Redesigning an antibody Fv against small, acid-soluble spore protein N

The surface this antibody covers is mostly helical. It takes in a helix face where small and hydrophobic residues sit beside a lysine and polar amides, and the leucine-rich end of the target chain. The target is small, acid-soluble spore protein N from Thalassobacillus. All structures here are models, and every effect on binding is a computed estimate that no experiment has checked.

The target sequence is: MSYYQNKQEAFQHASNKVNDAERTADDILMAIHEADYGTELAHLKEEVNQAYQQVEKALTVASEHQETQLKSYKEQLDKIRNQLL

The starting Fv is: VH: QVQLVQSGGGVVQPRRSLRLSCAASGFTISDHGMHWVRQAPGKGLEWVAVIKVYEGEKYYADSVKGRFTVSRDNSKNTLYLQMNSLRAEDTSVYYCARLGLLIDSSNNFTYAFDTWGQGTLVTVSS VL: QPVLTQPPSASGSPGQRVTISCSGSSSNIGLGDVNWYQQLPGTAPKLLIYSNNERPSGVPDRFSGSKSGTSASLAISGLQSEDEAVYYCAAEDFSLGGITVFGGGTKLTVL

Predicted starting complex, target first:
Amino acid sequence: MSYYQNKQEAFQHASNKVNDAERTADDILMAIHEADYGTELAHLKEEVNQAYQQVEKALTVASEHQETQLKSYKEQLDKIRNQLL
Amino acid sequence: QVQLVQSGGGVVQPRRSLRLSCAASGFTISDHGMHWVRQAPGKGLEWVAVIKVYEGEKYYADSVKGRFTVSRDNSKNTLYLQMNSLRAEDTSVYYCARLGLLIDSSNNFTYAFDTWGQGTLVTVSS
Amino acid sequence: QPVLTQPPSASGSPGQRVTISCSGSSSNIGLGDVNWYQQLPGTAPKLLIYSNNERPSGVPDRFSGSKSGTSASLAISGLQSEDEAVYYCAAEDFSLGGITVFGGGTKLTVL
Repeated sequence: MSYYQNKQEAFQHASNKVNDAERTADDILMAIHEADYGTELAHLKEEVNQAYQQVEKALTVASEHQETQLKSYKEQLDKIRNQLL
Repeated sequence: QVQLVQSGGGVVQPRRSLRLSCAASGFTISDHGMHWVRQAPGKGLEWVAVIKVYEGEKYYADSVKGRFTVSRDNSKNTLYLQMNSLRAEDTSVYYCARLGLLIDSSNNFTYAFDTWGQGTLVTVSS
Repeated sequence: QPVLTQPPSASGSPGQRVTISCSGSSSNIGLGDVNWYQQLPGTAPKLLIYSNNERPSGVPDRFSGSKSGTSASLAISGLQSEDEAVYYCAAEDFSLGGITVFGGGTKLTVL
């Protein structure tokens, strides 16, 4: 796999994980149900942790352009973590 | 550097009201979930209430729901607990506590009460 | 009644190792992290252990934690007289919307 494909794959995995965490956060914050809320909260914490790990992984091989977007993703994840405080 | 200083306790009669204060320094109070935790004499810790970062959402233990209100004044960097319809079983030391964000050795995040106020005694007695 | 179960007391002689157990459920310890708080006589609780086994700055390495299944344990090695305190385990309970639940506390006596 070429250097270009490796960094693009790492970026895409990070982007996918951030988008998954955002959707889960939106679902929890928009539609709170007693039975589902606690389970979704535990799931969201795990998804945010996985997203951080994928962003950090992608940063090790990122281009300057990708690095800017990945830093923006970290800010989005920071927002989710802070909302759960 | 981060500090919570409490005030407002005392002795009150049943069915009366009391407001507790918790002044924060070294951080912005609206950036953290702020909790009240109480301890009856000779007993353990009991979670009471929270005002969260997201939308200032408020949650209460069943034992105080409908009687207690948590709030904050961001301009004074101060957390409050309004306690109405007080009962003898509300007699406790009341602590305010900050929920902190902590990173573990695996680079995962977690939450814990990393800062506590000194406690304020509330005695409900006829 | 506390949601998490701890022995009400524990004891040991200076230099010994003491463990304090904490029993929970699949909705709290089974799903999330365990924190431990130390309450010295006449003082507010202080964070002692977070994320099951992590020590905040200033906490000696003779304090350690572990978690297995729905149970957790705090271990204190090289016991010292200043360790005499009440120790509380805590966890988020996801059946209760992620609020914190506490154990009943364990009063540690140094003999």

Numbering runs sequentially along each chain. Binder residues carry VH or VL, and unprefixed residues belong to the target.

At the start, CDR-H3 lies across the middle of the site. VH F109 packs against K45, V48, N49 and R81, while VH Y111 rests on L84 and L85 and hydrogen-bonds to the R81 backbone. VH V53 and VH L99 also meet L85. From the light chain, VL F94 covers G38, L41 and A42, and VL D33 forms a salt bridge with K45. This is the first lead, and each design is built on the current lead and compared with it.

With VH Y54N, F109W and Y111R and VL G98L introduced, predicted affinity falls sharply. The model cannot place the complex reliably, so only the old contacts can guide us. VH Y54 lay on L29 and Q83, and VH Y111 on two leucines. Polar asparagine and charged arginine probably suit those surfaces poorly, though all four mutations remain suspects.

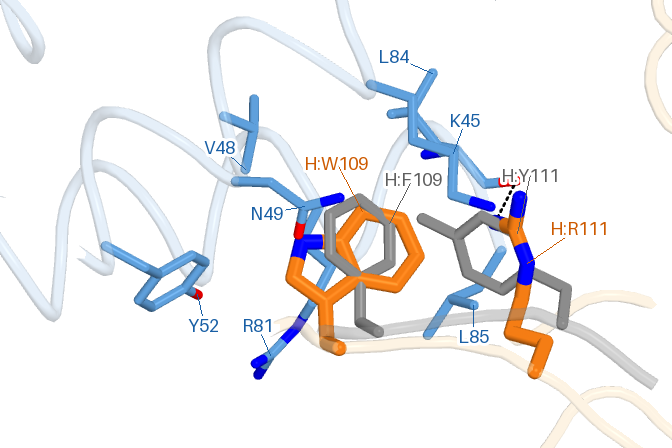
VH F109W and Y111R near K45, R81, L84 and L85, with old side chains gray, new ones orange and target residues blue. The close-ups each come from a single predicted structure, whose polar contacts are dashed; a bond that most other predictions lack is treated as absent in the text.

Once VH V53F, Y54F and Y111D and VL F94A are in the sequence, affinity is expected to be much lower. Again no dependable pose emerges. Aspartate puts a charge where a ring covered L84 and L85, alanine removes most of the side chain over G38, L41 and A42, and phenylalanine may crowd the spot where VH V53 met L85.

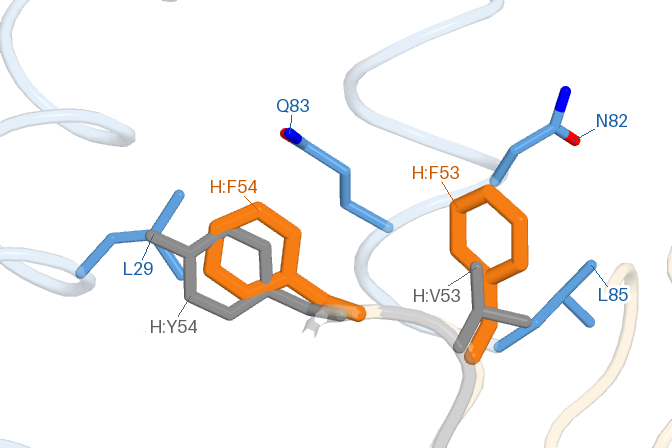
VH V53F and Y54F laid onto the earlier pose, near L29, Q83 and L85.

Should the binder carry VH V53I, Y54L and Y111W and VL D33S, its modeled affinity holds about steady. VH I53 still packs on L85 and VH L54 on L29. VH W111 gives up the hydrogen bond to R81 but keeps both leucines and reaches K45. The VL D33 salt bridge disappears, the backbone bond to L85 passes from VH 53 to VH G33, and VH F109 shifts from K45, V48 and N49 toward Y52. Neither the tyrosine hydroxyl nor that salt bridge looks essential, although gains may mask losses. The lead is unchanged.

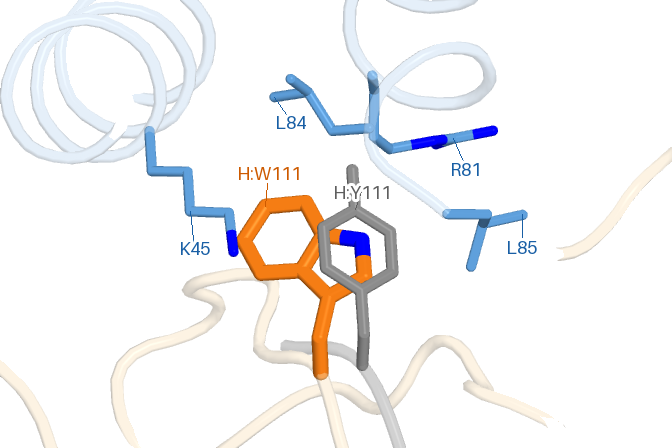
VH Y111W with K45, R81, L84 and L85.

For VH L99I with F109E, the prediction is a steep decline from the current lead. The docking becomes uncertain. Glutamate might seem a good partner for K45 and R81, but the phenylalanine also covered V48, and a ring can pack along the aliphatic stems of basic residues. Losing that packing is a plausible cause, with the altered branching at VH 99 beside L85 another.

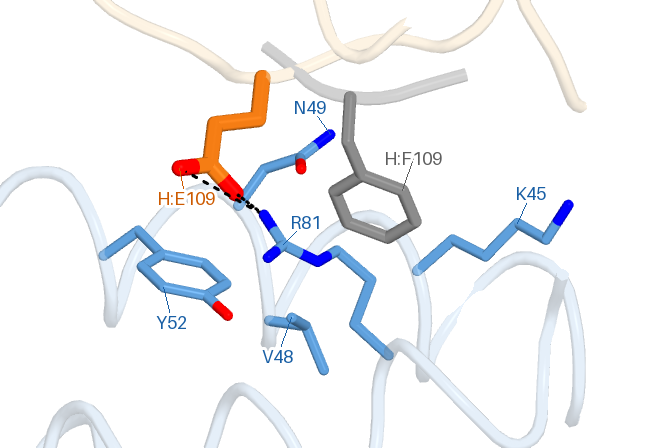
VH F109E among K45, V48, N49, Y52 and R81.

With VH L99I and Y111L in place, computed affinity drops a long way. No convincing complex forms, even though both side chains stay hydrophobic beside L85. I suspect shape matters: leucine lacks the ring's flat face and reach, and isoleucine moves bulk toward the backbone. The pair cannot be separated here.

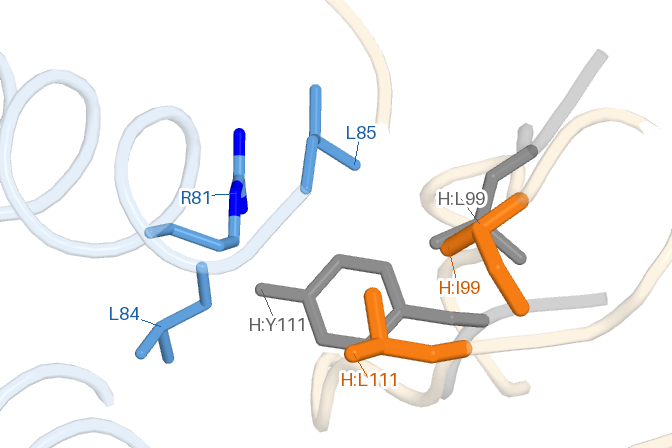
VH Y111L and L99I beside R81, L84 and L85.

Once the binder has VH K52E, F109W and T110A and VL D33N, predicted affinity is far lower. There is no trustworthy pose to inspect. VH K52 only grazed Y37 and L85, VH T110 only grazed K45, and an earlier design tolerated losing the VL D33 salt bridge. That points tentatively to tryptophan being too large for the VH F109 site, though the charge reversal could also matter.

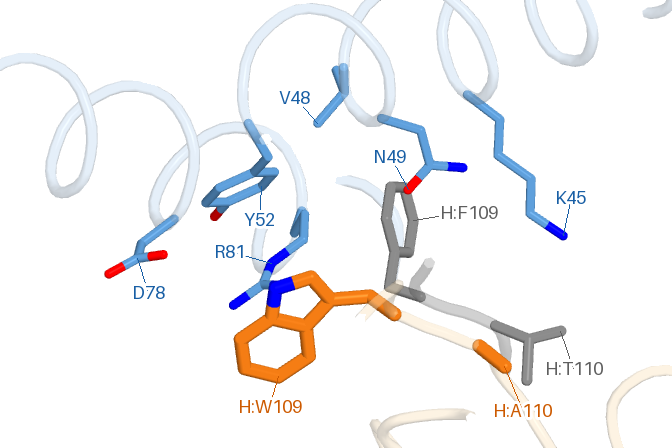
VH F109W and T110A laid onto the earlier pose, near K45, V48, N49 and R81.

Should the binder take VH Y111F and VL F94Y, its affinity is predicted to rise. VH F111 loses the bond to R81, keeps L84 and L85, and adds packing on K45. VL Y94 stays over G38 and A42, trades L41 for T39, and hydrogen-bonds to K45. Elsewhere, VH E57 gains I32 and VH F109 gains Y52. Both rings survive, and in effect a hydroxyl moves from a leucine-rich patch to a place where lysine can use it. The two mutations go forward together as the current lead.

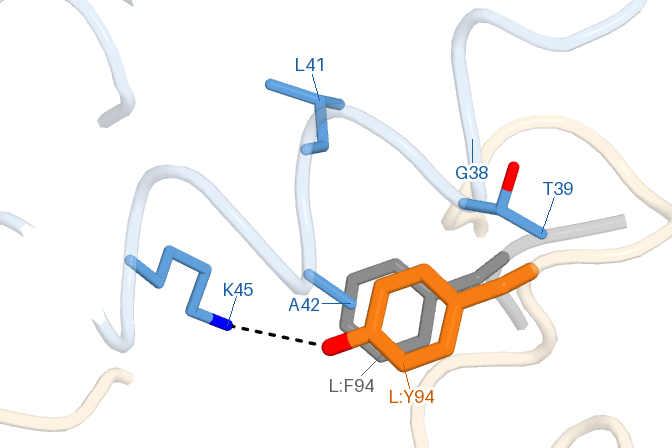
VL F94Y with G38, T39, L41, A42 and K45.

For VH D31E, Y59L and F111L with VL Y94I, the estimate is a large decline from the current lead. The pose is unresolved. VH D31 and VH Y59 were peripheral, but the other mutations replace well-packed rings with branched aliphatic groups. Isoleucine cannot hydrogen-bond to K45 through its side chain and probably covers the flat G38 and A42 patch less well.

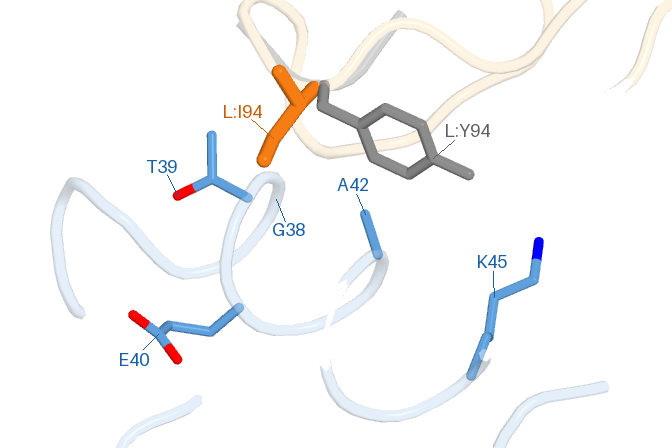
VL Y94I laid onto the earlier pose, beside G38, T39, A42 and K45.

With VH K52Y, Y54I, N108D and F109Y introduced, modeled affinity falls steeply. The model settles on no clear arrangement. VH N108 packed on N49 and hydrogen-bonded to Q53, and aspartate swaps its amide donor for a charge. A hydroxyl at VH 109 may be hard to accommodate among V48, N49, Y52 and R81, and the two CDR-H2 mutations further cloud the cause.

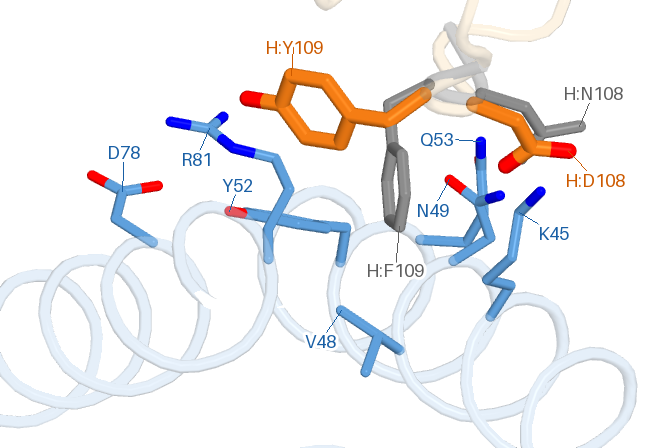
VH F109Y and N108D laid onto the earlier pose, near V48, N49, Y52, Q53 and R81.

Once VH D31E, Y54L and N107G and VL G97N are present, affinity is computed to be higher. VH L54 keeps the packing on L29 and Q83 and adds a backbone hydrogen bond to Q83. VL N97 packs on Y37, which glycine only brushed. VH G107 loses a backbone bond to Q53, and VH E31 remains marginal at L85. Better contact at the rim may explain the gain, but VH Y54L also appeared in a neutral design and cannot take the credit alone. All four enter the current lead.

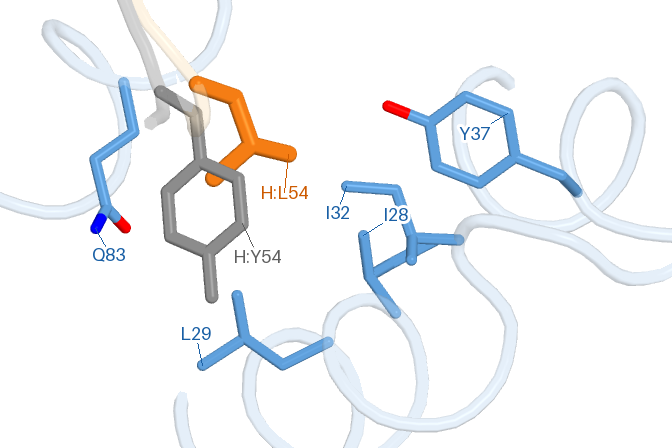
VH Y54L with L29, I32, Y37 and Q83.

Should the binder carry VH E31T and F109R and VL E92A and Y94N, its expected affinity falls heavily. No reliable pose remains. Arginine would bring positive charge between K45 and R81, where phenylalanine packed, while VL E92A removes an acid near K45. Asparagine at VL 94 is probably too short and polar to cover G38, L41 and A42.

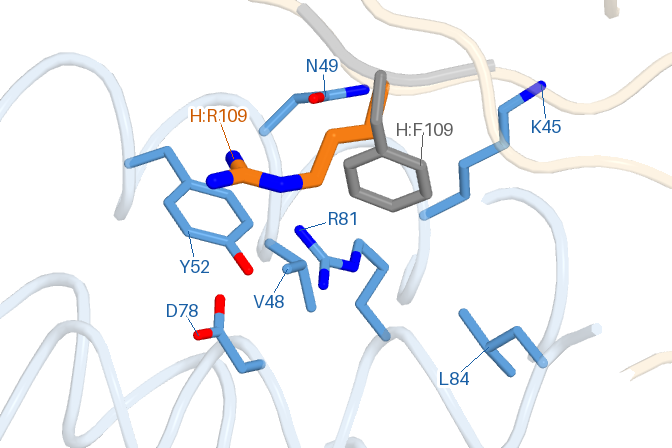
VH F109R laid onto the earlier pose, among K45, V48, Y52 and R81.

For VH L99M, L101I, L102F and D104T, the prediction is an improvement over the current lead. VH M99 still packs on L85, and VH I101 now reaches L85 as well as R81. VH H32 and VH K52 also close onto L85, and VH E57 gains Y37. Flexible methionine and a reshaped neighbor plausibly let the loops fit more snugly around that terminal leucine. VH 102 and VH 104 make no stable target contact before or after, so contacts do not explain any part they play. The set is carried forward.

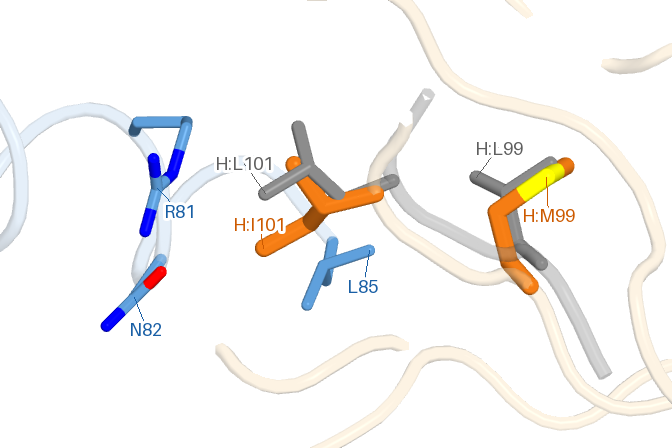
VH L101I and L99M beside R81, N82 and L85.

With VH G33K, S106R and G107K and VL Y94N introduced, predicted affinity drops sharply. The complex is no longer well defined. Three long cations replace small residues, one next to L85 and two by Q53, where VH S106 made a backbone hydrogen bond. Crowding is a likely cost, and so is removing the VL Y94 ring and its bond to K45.

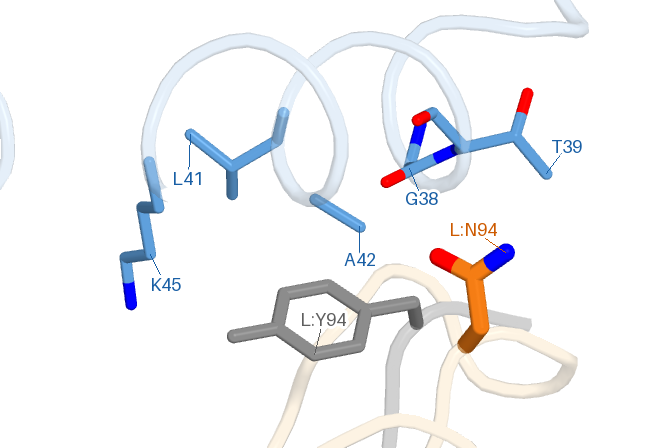
VL Y94N laid onto the earlier pose, near G38, L41, A42 and K45.

Once VH G33H, V53S and F109W and VL Y94H are in the sequence, modeled affinity is much lower. This design also lacks a credible pose. Histidine adds bulk beside L85, serine removes valine's hydrophobic contact with it, and the smaller, more polar ring at VL 94 may not replace tyrosine. Tryptophan at VH 109 again accompanies a large loss, though never by itself.

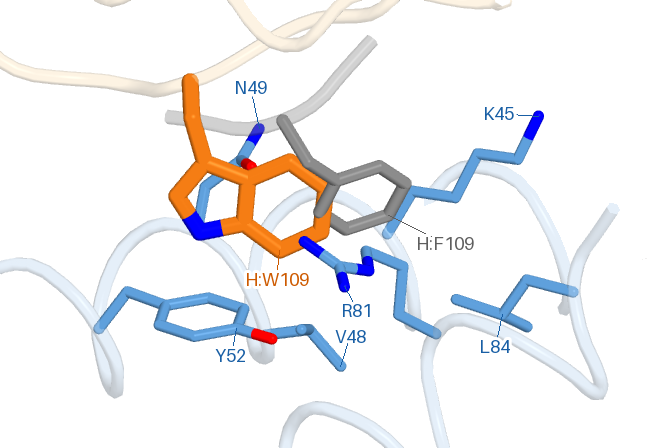
VH F109W among K45, V48, N49, Y52 and R81.

Should the binder take VH L54Y, M99F, I101L and F111Y, its affinity is predicted to fall a long way. Here there is a pose to read. VH Y54 adds Q83 to its L29 contact, and VH Y111 regains the R81 backbone bond but loses packing on K45 and R81. VH F99 hardly reaches L85, VH L101, VH H32 and VH K52 all lose their packing on it, and VH E57 loses its hydrogen bond to Y37. Three mutations restore starting residues, while the new phenylalanine may wedge the pocket open. The loosened hold on L85 is the likeliest explanation.

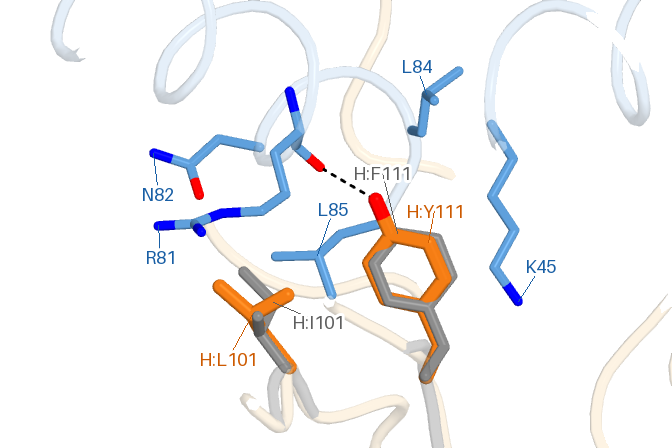
VH F111Y and I101L with K45, R81, L84 and L85.

The best design overall is therefore the lead that gained VH L99M, L101I, L102F and D104T, on top of VH D31E, Y54L, N107G and Y111F and VL F94Y and G97N. Its predicted binding is far better than the starting Fv's, with moderate confidence in the modeled interface.

Its sequence is: VH: QVQLVQSGGGVVQPRRSLRLSCAASGFTISEHGMHWVRQAPGKGLEWVAVIKVLEGEKYYADSVKGRFTVSRDNSKNTLYLQMNSLRAEDTSVYYCARMGIFITSSGNFTFAFDTWGQGTLVTVSS VL: QPVLTQPPSASGSPGQRVTISCSGSSSNIGLGDVNWYQQLPGTAPKLLIYSNNERPSGVPDRFSGSKSGTSASLAISGLQSEDEAVYYCAAEDYSLNGITVFGGGTKLTVL

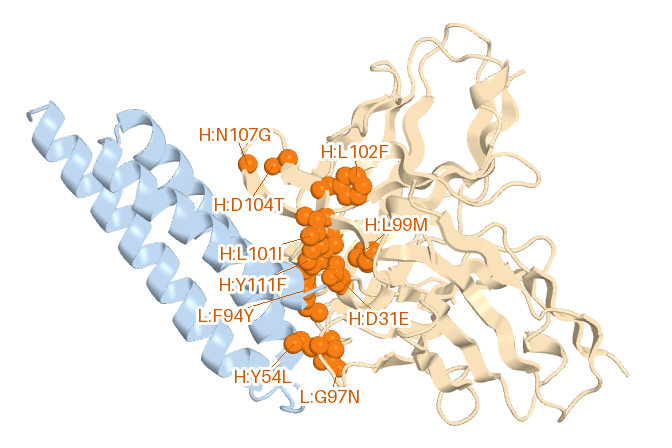
The final complex, target pale blue and binder pale orange, with side chains that differ from the start as orange spheres.

The predictions favor a close, mostly hydrophobic enclosure of L85, built from valine at VH 53, methionine at VH 99, isoleucine at VH 101 and phenylalanine at VH 111, with VH H32 and VH K52 alongside. They favor phenylalanine at VH 109 against K45, V48, N49, Y52 and R81, and tyrosine at VL 94 over G38, L41 and A42. Polar partners belong around these anchors: VL Y94 and a salt bridge from VL E92 for K45, VH N108 and the VH S106 backbone for Q53, and VH E57 for Y37. At the rim, VH L54 suits L29 and VL N97 suits Y37.

Because mutations always came in groups, the warnings are inferences. The models disfavor any tested replacement of VH F109, charged or aliphatic residues at VH 111, anything tried besides phenylalanine or tyrosine at VL 94, isoleucine or phenylalanine at VH 99, and bulk at VH G33. Above all, they favor keeping the three central rings and refining the fit around them.